# A helical minibinder against a PemK/MazF family toxin

The starting design is a helical minibinder of 94 residues with no well-defined seat on its target, a PemK/MazF family toxin from a type II toxin-antitoxin system of Euzebyales. Every structure and outcome here is a computed view of the interface, and none is a laboratory measurement.

Target sequence: MVSRGEIHWHEVEEAGRRPVLVLTADALAPVLRRVLVAGLTTTVRGVDTEVAVGSDDGLPRDGAVNLLDVRGVPAALLVERLAVLRPDRMRAVWTRWRSPPDADR

Starting binder: DFEEKMKNFYDDIKETKEKIKKLLKKKPFTKKDKKKARYAYIWLIWLYSDAYDELKDYIKNNDDDDIEEFKKELKKLRKDFKKLAKEYDELDKR

Predicted structure:
Amino acid sequence: MVSRGEIHWHEVEEAGRRPVLVLTADALAPVLRRVLVAGLTTTVRGVDTEVAVGSDDGLPRDGAVNLLDVRGVPAALLVERLAVLRPDRMRAVWTRWRSPPDADR
Amino acid sequence: DFEEKMKNFYDDIKETKEKIKKLLKKKPFTKKDKKKARYAYIWLIWLYSDAYDELKDYIKNNDDDDIEEFKKELKKLRKDFKKLAKEYDELDKR
């Protein structure tokens, strides 16, 4: 089971596994549900489309959520919860993801 | 810069591998040591994923005389990455 604000290993066949933040566990689909995720990066640029994350969230190092890397993935490929984002950082993610490019993102 | 980014990735990978090696050799190997090793593996796998992506993007977007050597490097990163994922998954058995 995956919930919004969780950081998971996402299994990618060609590239192996990478950390992603669950943005919505949308109730739209059954067991083959796709969930919206944002990728994490170790190369932080400090731009408005990034939200800082790190050890305070339970990660081993500092990095960022990259809100330009949002995609739908099958929930079955979210194989392990790594961390849960702090509520204040999750609110920042929601604010930046929804504004100003919110409706079609 | 691509060359500097890759050098930084490989330096961090080397450092993290050395940390993991030291943790796995400790006697006794405590539950606290296992948690530290798990965190170090998470970091290492994250580094590999970003290094893989950076190299893959470079190969895709550039016409470099060394492109075939970079493709070999990408395959090695993928192989190492799969090995690390297996080691990580087996850490709980220690």

Each candidate is made from the current lead, initially the starting design, and compared with it. Mutations always refer to the binder.

## 1. I42W

The first candidate puts tryptophan in place of Ile42, a helix 2 residue with no assignable target partners. Predicted binding deteriorates versus the current lead. The binder's placement stays uncertain, so contacts cannot explain the result.

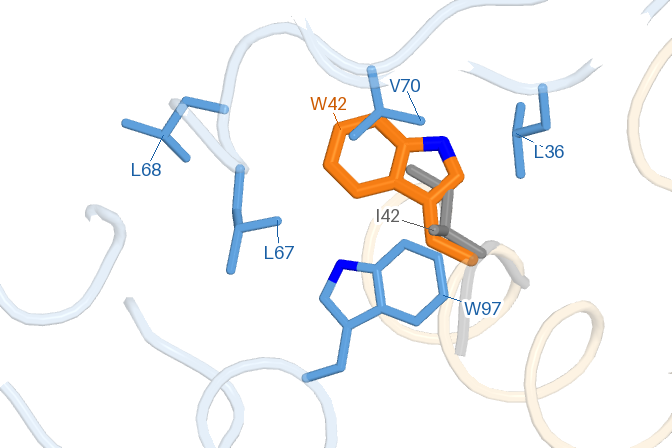
I42W with the old binder laid onto the new pose, showing the old side chain in gray, the new one in orange, and target Leu36, Leu67, Leu68, Val70 and Trp97 in blue. These views use one predicted model apiece and draw its polar contacts as dashes; the text goes by what most predictions agree on, which may be fewer bonds.

## 2. I42N

The same isoleucine now becomes a polar asparagine. Following I42N, modelled binding is reduced, again without a reliable pose. Asparagine is a poor helix former, which may contribute.

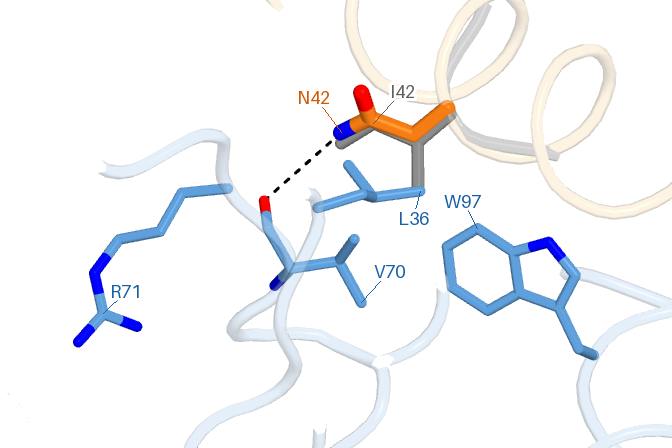
I42N near target Leu36, Val70, Arg71 and Trp97, with the old binder laid onto the new pose.

## 3. F9N

In helix 1, asparagine replaces Phe9, whose contacts are likewise undefined. The predicted outcome, relative to the current lead, is a loss. Neither design docks convincingly, leaving the cause open.

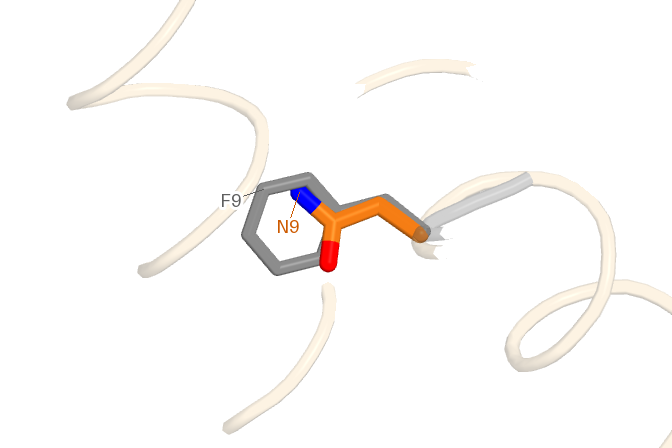
F9N with the old binder laid onto the new pose and no target residue near enough to draw.

## 4. D53G

This mutation removes the side chain of Asp53 in helix 2, which has no established partner. Against the target, the variant shows a loss in computed affinity. There is still no dependable interface to inspect, though glycine may loosen the helix.

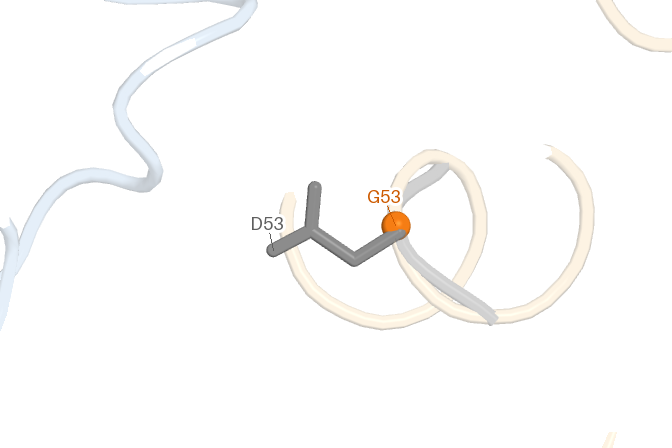
D53G with the old binder laid onto the new pose and no target residue within drawing range.

## 5. Y39Q

Tyr39, also in helix 2 and without defined contacts, becomes glutamine. In sum, the prediction is a large improvement, and this candidate becomes the current lead.

The binder now has a clear pose, with helix 2 lying against the target. Its Gln39 hydrogen-bonds to the backbone of target Gly58 and rests against Pro60. A slim, flexible amide plausibly fits this loop better than a bulky phenol does.

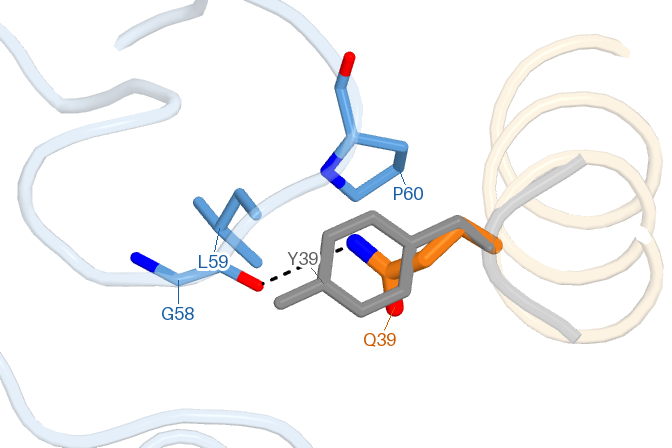
Y39Q beside target Gly58, Leu59 and Pro60.

## 6. W43R

With Y39Q carried forward, arginine replaces Trp43, whose ring lies against target Thr42, Pro60 and Arg61. Predicted binding deteriorates sharply versus the current lead, and the pose becomes uncertain. The likely cost is losing a broad surface that spans two target loops while bringing positive charge toward Arg61.

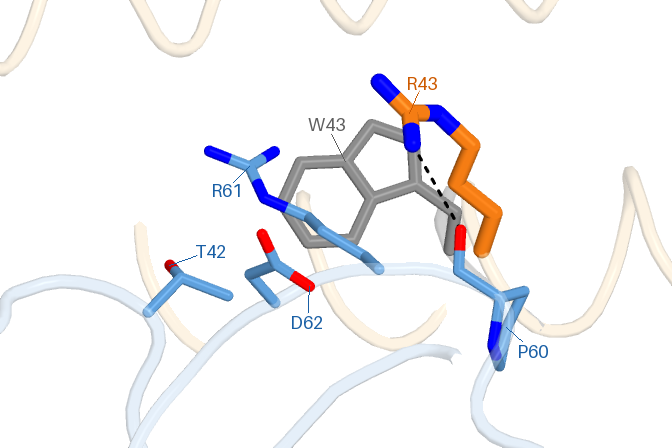
W43R with target Thr42, Pro60, Arg61 and Asp62.

## 7. D50K

Binder Asp50 sits against target Thr42, hydrogen-bonding to both its backbone and its side chain. Following its mutation to lysine, modelled binding is greatly reduced, and no clear docking remains. A carboxylate can accept hydrogen bonds from a backbone amide and a hydroxyl together, an arrangement that lysine, a longer donor, presumably cannot reproduce.

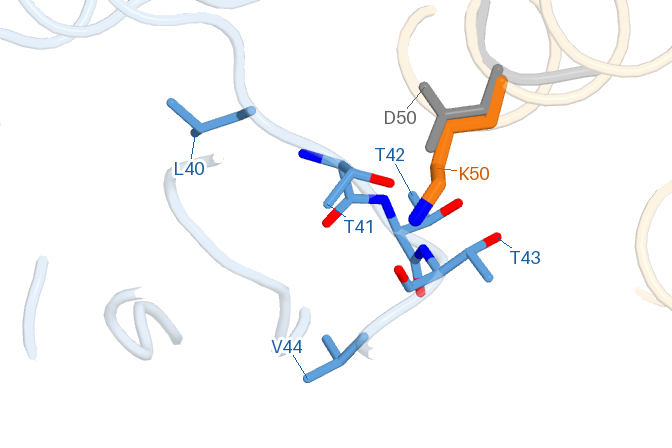
D50K laid onto the earlier design's pose, with target Leu40 through Val44.

## 8. A85E

In helix 3, Ala85 only grazes target Arg17, and this candidate puts glutamate there. The predicted outcome is a large gain, so the current lead now carries both Y39Q and A85E.

Glu85 lies along target Arg17, forming a salt bridge with its side chain and a hydrogen bond with its backbone. Binder Phe81 meanwhile loses its packing against target Ala15 and Arg17. Glutamate's reach and complementary charge appear to more than repay that loss.

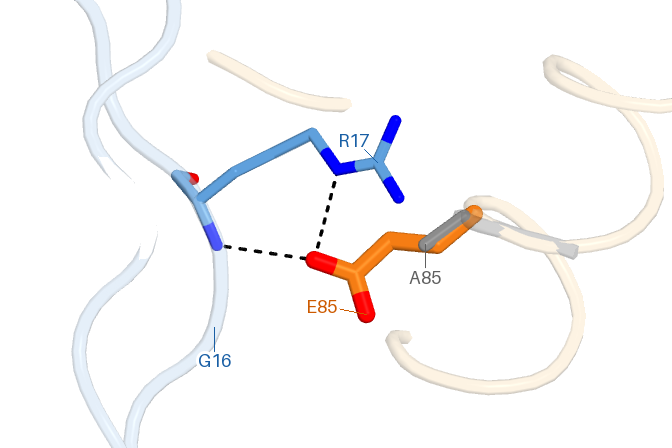
A85E beside target Gly16 and Arg17.

## 9. E85K

Next, Glu85, the new partner of target Arg17, becomes lysine. This variant shows a large loss in computed affinity and has no settled pose. With glutamate favored over both alanine and lysine, the position probably needs negative charge as well as length.

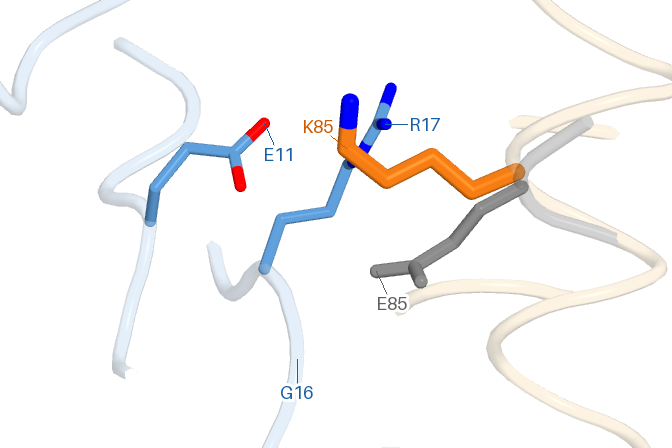
E85K laid onto the earlier design's pose, with target Glu11, Gly16 and Arg17.

## 10. S49A

Binder Ser49, which touches target Arg18, is trimmed to alanine. The prediction amounts to a neutral change, and serine stays. Alanine makes the same contact, suggesting that the hydroxyl adds little.

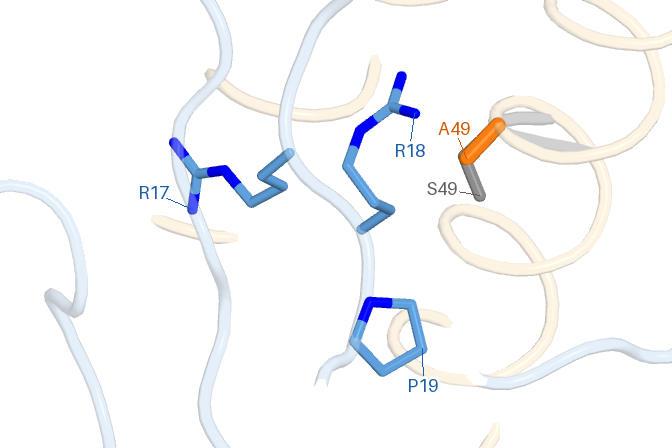
S49A with target Arg17, Arg18 and Pro19.

## 11. R38M

Methionine replaces binder Arg38, which forms a salt bridge with target Glu80. Predicted binding deteriorates severely versus the current lead.

Met38 finds no lasting partner. Binder Gln39 also loses its hydrogen bond to target Gly58, and binder Tyr88 its packing on target Trp9. The charge pair may therefore help hold neighboring parts of the interface in register.

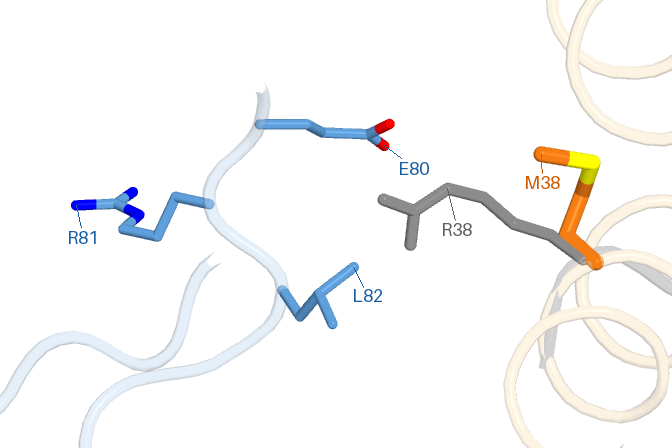
R38M near target Glu80, Arg81 and Leu82.

## 12. W46F

Binder Trp46 nestles among target Pro19, Leu40, Thr41, Thr42, Leu59 and Gly63. Following its mutation to phenylalanine, modelled binding is much reduced.

The smaller ring keeps Pro19, Leu40 and Thr42 but no longer packs against the rest. Binder Leu47 picks up target Thr42, while binder Gln39 loses its hydrogen bond to the target backbone. This site seems to need the full breadth of an indole.

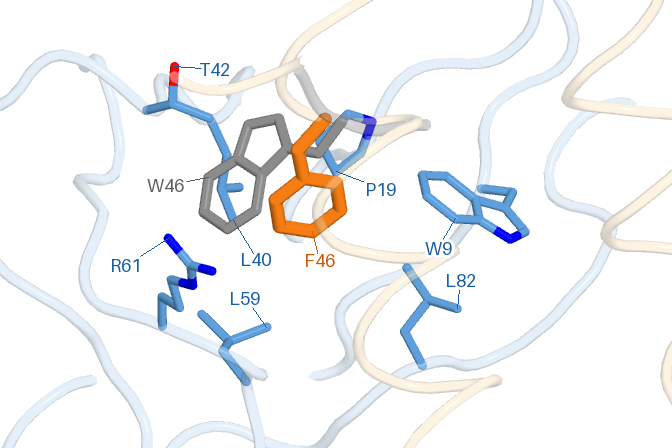
W46F among target Trp9, Pro19, Leu40, Thr42, Leu59, Arg61 and Leu82.

## 13. I42F

In the current lead, Ile42 contacts target Trp9, Pro60 and Leu82, and here it becomes phenylalanine. The predicted outcome is a wash, so isoleucine is retained.

The ring keeps those partners and adds target Pro19 and Leu59, while binder Trp46 gains target Pro60. Perhaps the cost of accommodating the ring offsets the extra packing. The tryptophan and asparagine substitutions belong to the undocked starting design, so they are not directly comparable.

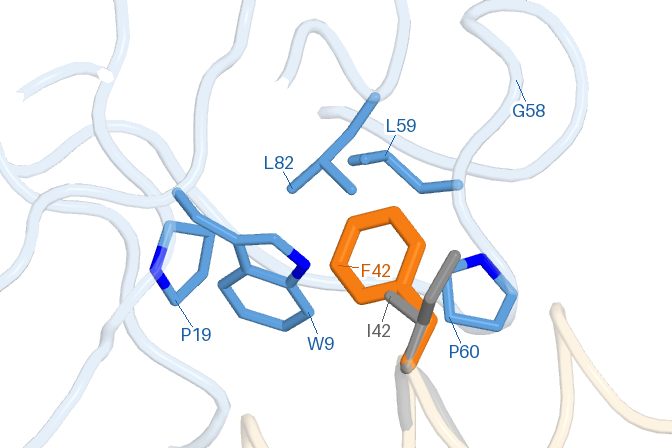
I42F with target Trp9, Pro19, Gly58, Leu59, Pro60 and Leu82.

## 14. W43R

This candidate introduces W43R with Glu85 present, replacing the ring that meets target Thr42, Pro60 and Arg61. The variant shows a loss in computed affinity, though a milder one than in candidate 6.

This time the pose survives. Arg43 touches target Pro60 and Arg61 and hydrogen-bonds to the Pro60 backbone, but gives up Thr42 and sits near Arg61's like charge. Target Arg61 also gains a salt bridge with binder Asp12 and contact with binder Trp46. These adjustments, and anchoring by Glu85, may cushion the loss of the indole.

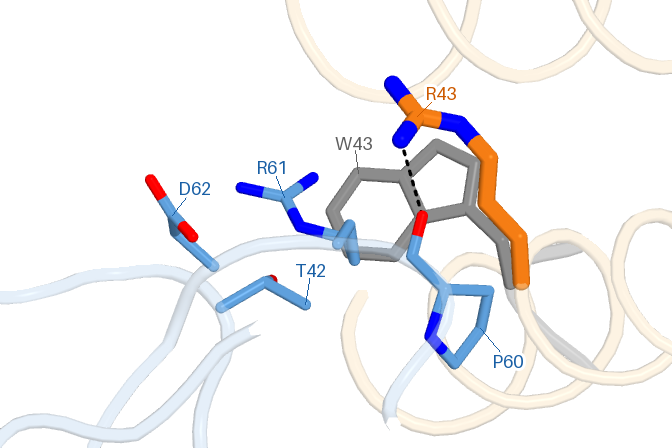
W43R beside target Thr42, Pro60, Arg61 and Asp62.

## 15. Y88D

Aspartate replaces Tyr88 of helix 3, which packs against and hydrogen-bonds to both target Trp9 and Glu80. Overall, the prediction is a major setback.

Asp88 keeps none of these interactions and puts negative charge near Glu80. The bond from binder Gln39 to target Gly58 disappears too. Lost packing and repulsion probably both contribute, so an acid that suits one turn of a helix need not suit the next.

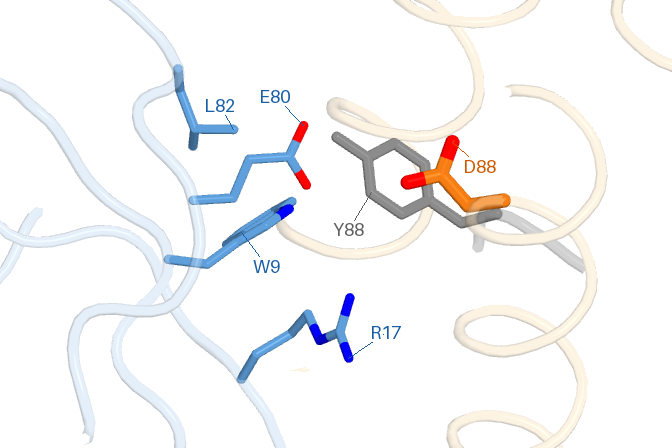
Y88D with target Trp9, Arg17, Glu80 and Leu82.

## 16. F9L

Binder Phe9, which just brushes target Thr42 and Thr43, becomes leucine. Predicted binding holds steady, and the current lead is unchanged.

Leu9 only skims target Thr42, while binder Lys5 and Leu47 gain contacts with target Thr43 and Thr42, respectively. The position looks peripheral, although the earlier asparagine result could mean that its hydrophobic character matters to the fold.

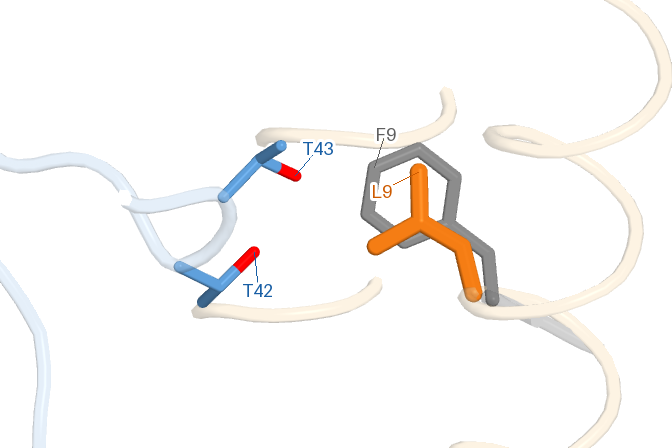
F9L near target Thr42 and Thr43.

## 17. I45Y

Binder Ile45 rests against target Trp9 and Arg17. Following its mutation to tyrosine, modelled binding is sharply reduced, and the binder can no longer be placed reliably. A long, rigid phenol may simply be too large for this space.

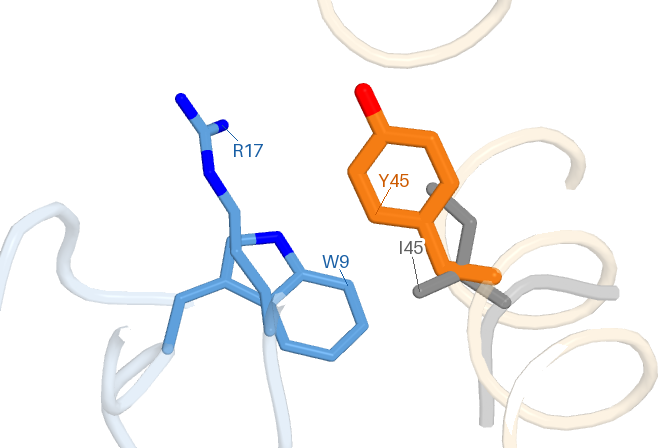
I45Y with target Trp9 and Arg17.

## 18. D53G

Glycine now replaces Asp53 in the current lead, where the aspartate forms a salt bridge with target Arg18. In short, the prediction is a setback. Gly53 makes no persistent target contact. The missing charge pair is a likely cause, but the mutation also hurts the undocked starting design, so helix flexibility may play a part.

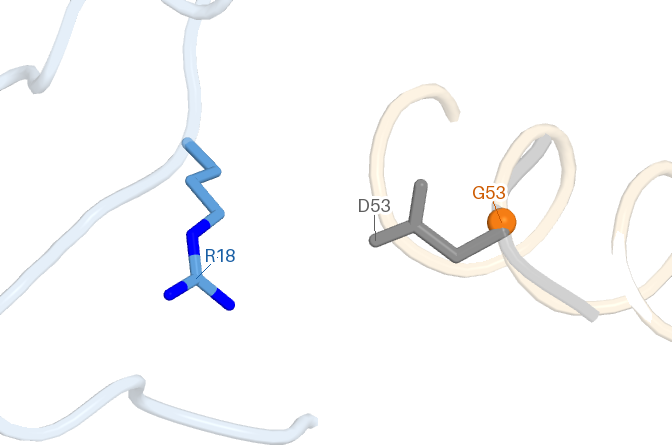
D53G beside target Arg18.

## 19. F81N

Phe81 of helix 3, which leans on target Gly16, becomes asparagine. Against the target, the variant shows essentially no change in computed affinity, and it is not carried forward.

Asn81 has no stable partner, and binder Arg78 loses its packing and backbone hydrogen bond with target Glu14, while binder Leu47 gains target Thr42. The contacts along this edge appear dispensable or readily compensated.

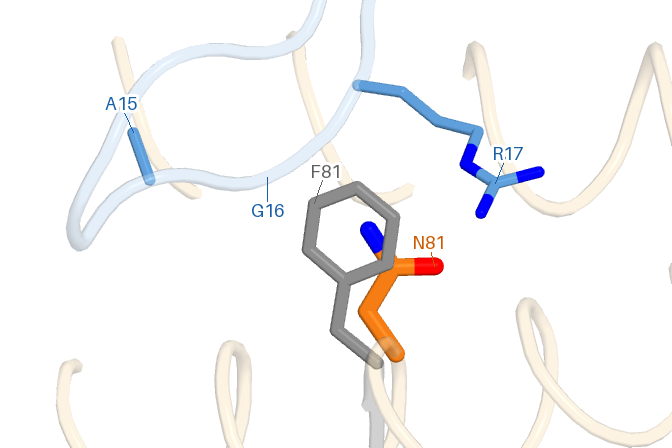
F81N with target Ala15, Gly16 and Arg17.

## The final design and what the target wants

The best design overall is candidate 8, which combines Y39Q and A85E. It has a well-defined modelled interface and is predicted to bind far better than the start.

Final binder: DFEEKMKNFYDDIKETKEKIKKLLKKKPFTKKDKKKARQAYIWLIWLYSDAYDELKDYIKNNDDDDIEEFKKELKKLRKDFKKLEKEYDELDKR

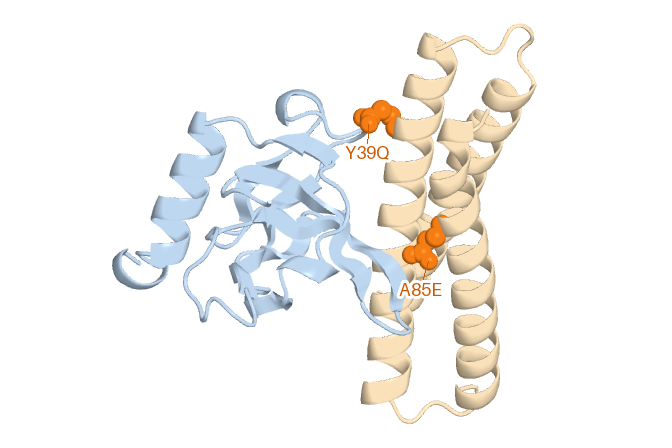
The whole final complex, with the target pale blue, the binder pale orange and the side chains from Y39Q and A85E as orange spheres.

The predictions favor a nonpolar center on binder helix 2. Trp46 fills the site around target Pro19, Leu40 and Leu59, and binder Trp43 spans target Thr42 and the Pro60 loop. Beside target Trp9, binder position 42 accepts isoleucine or phenylalanine, whereas position 45 prefers isoleucine to tyrosine.

Around that center, they favor polar groups that meet the target's backbone, with binder Gln39 at target Gly58 and binder Asp50 at target Thr42. They also favor matched charges: binder Glu85 and Asp53 face target Arg17 and Arg18, while binder Arg38 faces target Glu80. Binder Tyr88 supplies both a ring and hydrogen bonds at target Trp9 and Glu80.

On the binder, the changes predicted to be worth avoiding are positive charge at 43, 50 or 85, aspartate at 88, loss of the charge at 38, a smaller ring at 46, tyrosine at 39 or 45, and glycine at 53. Positions 9, 49 and 81 offer more freedom, accepting leucine, alanine and asparagine, respectively, with little expected effect on binding.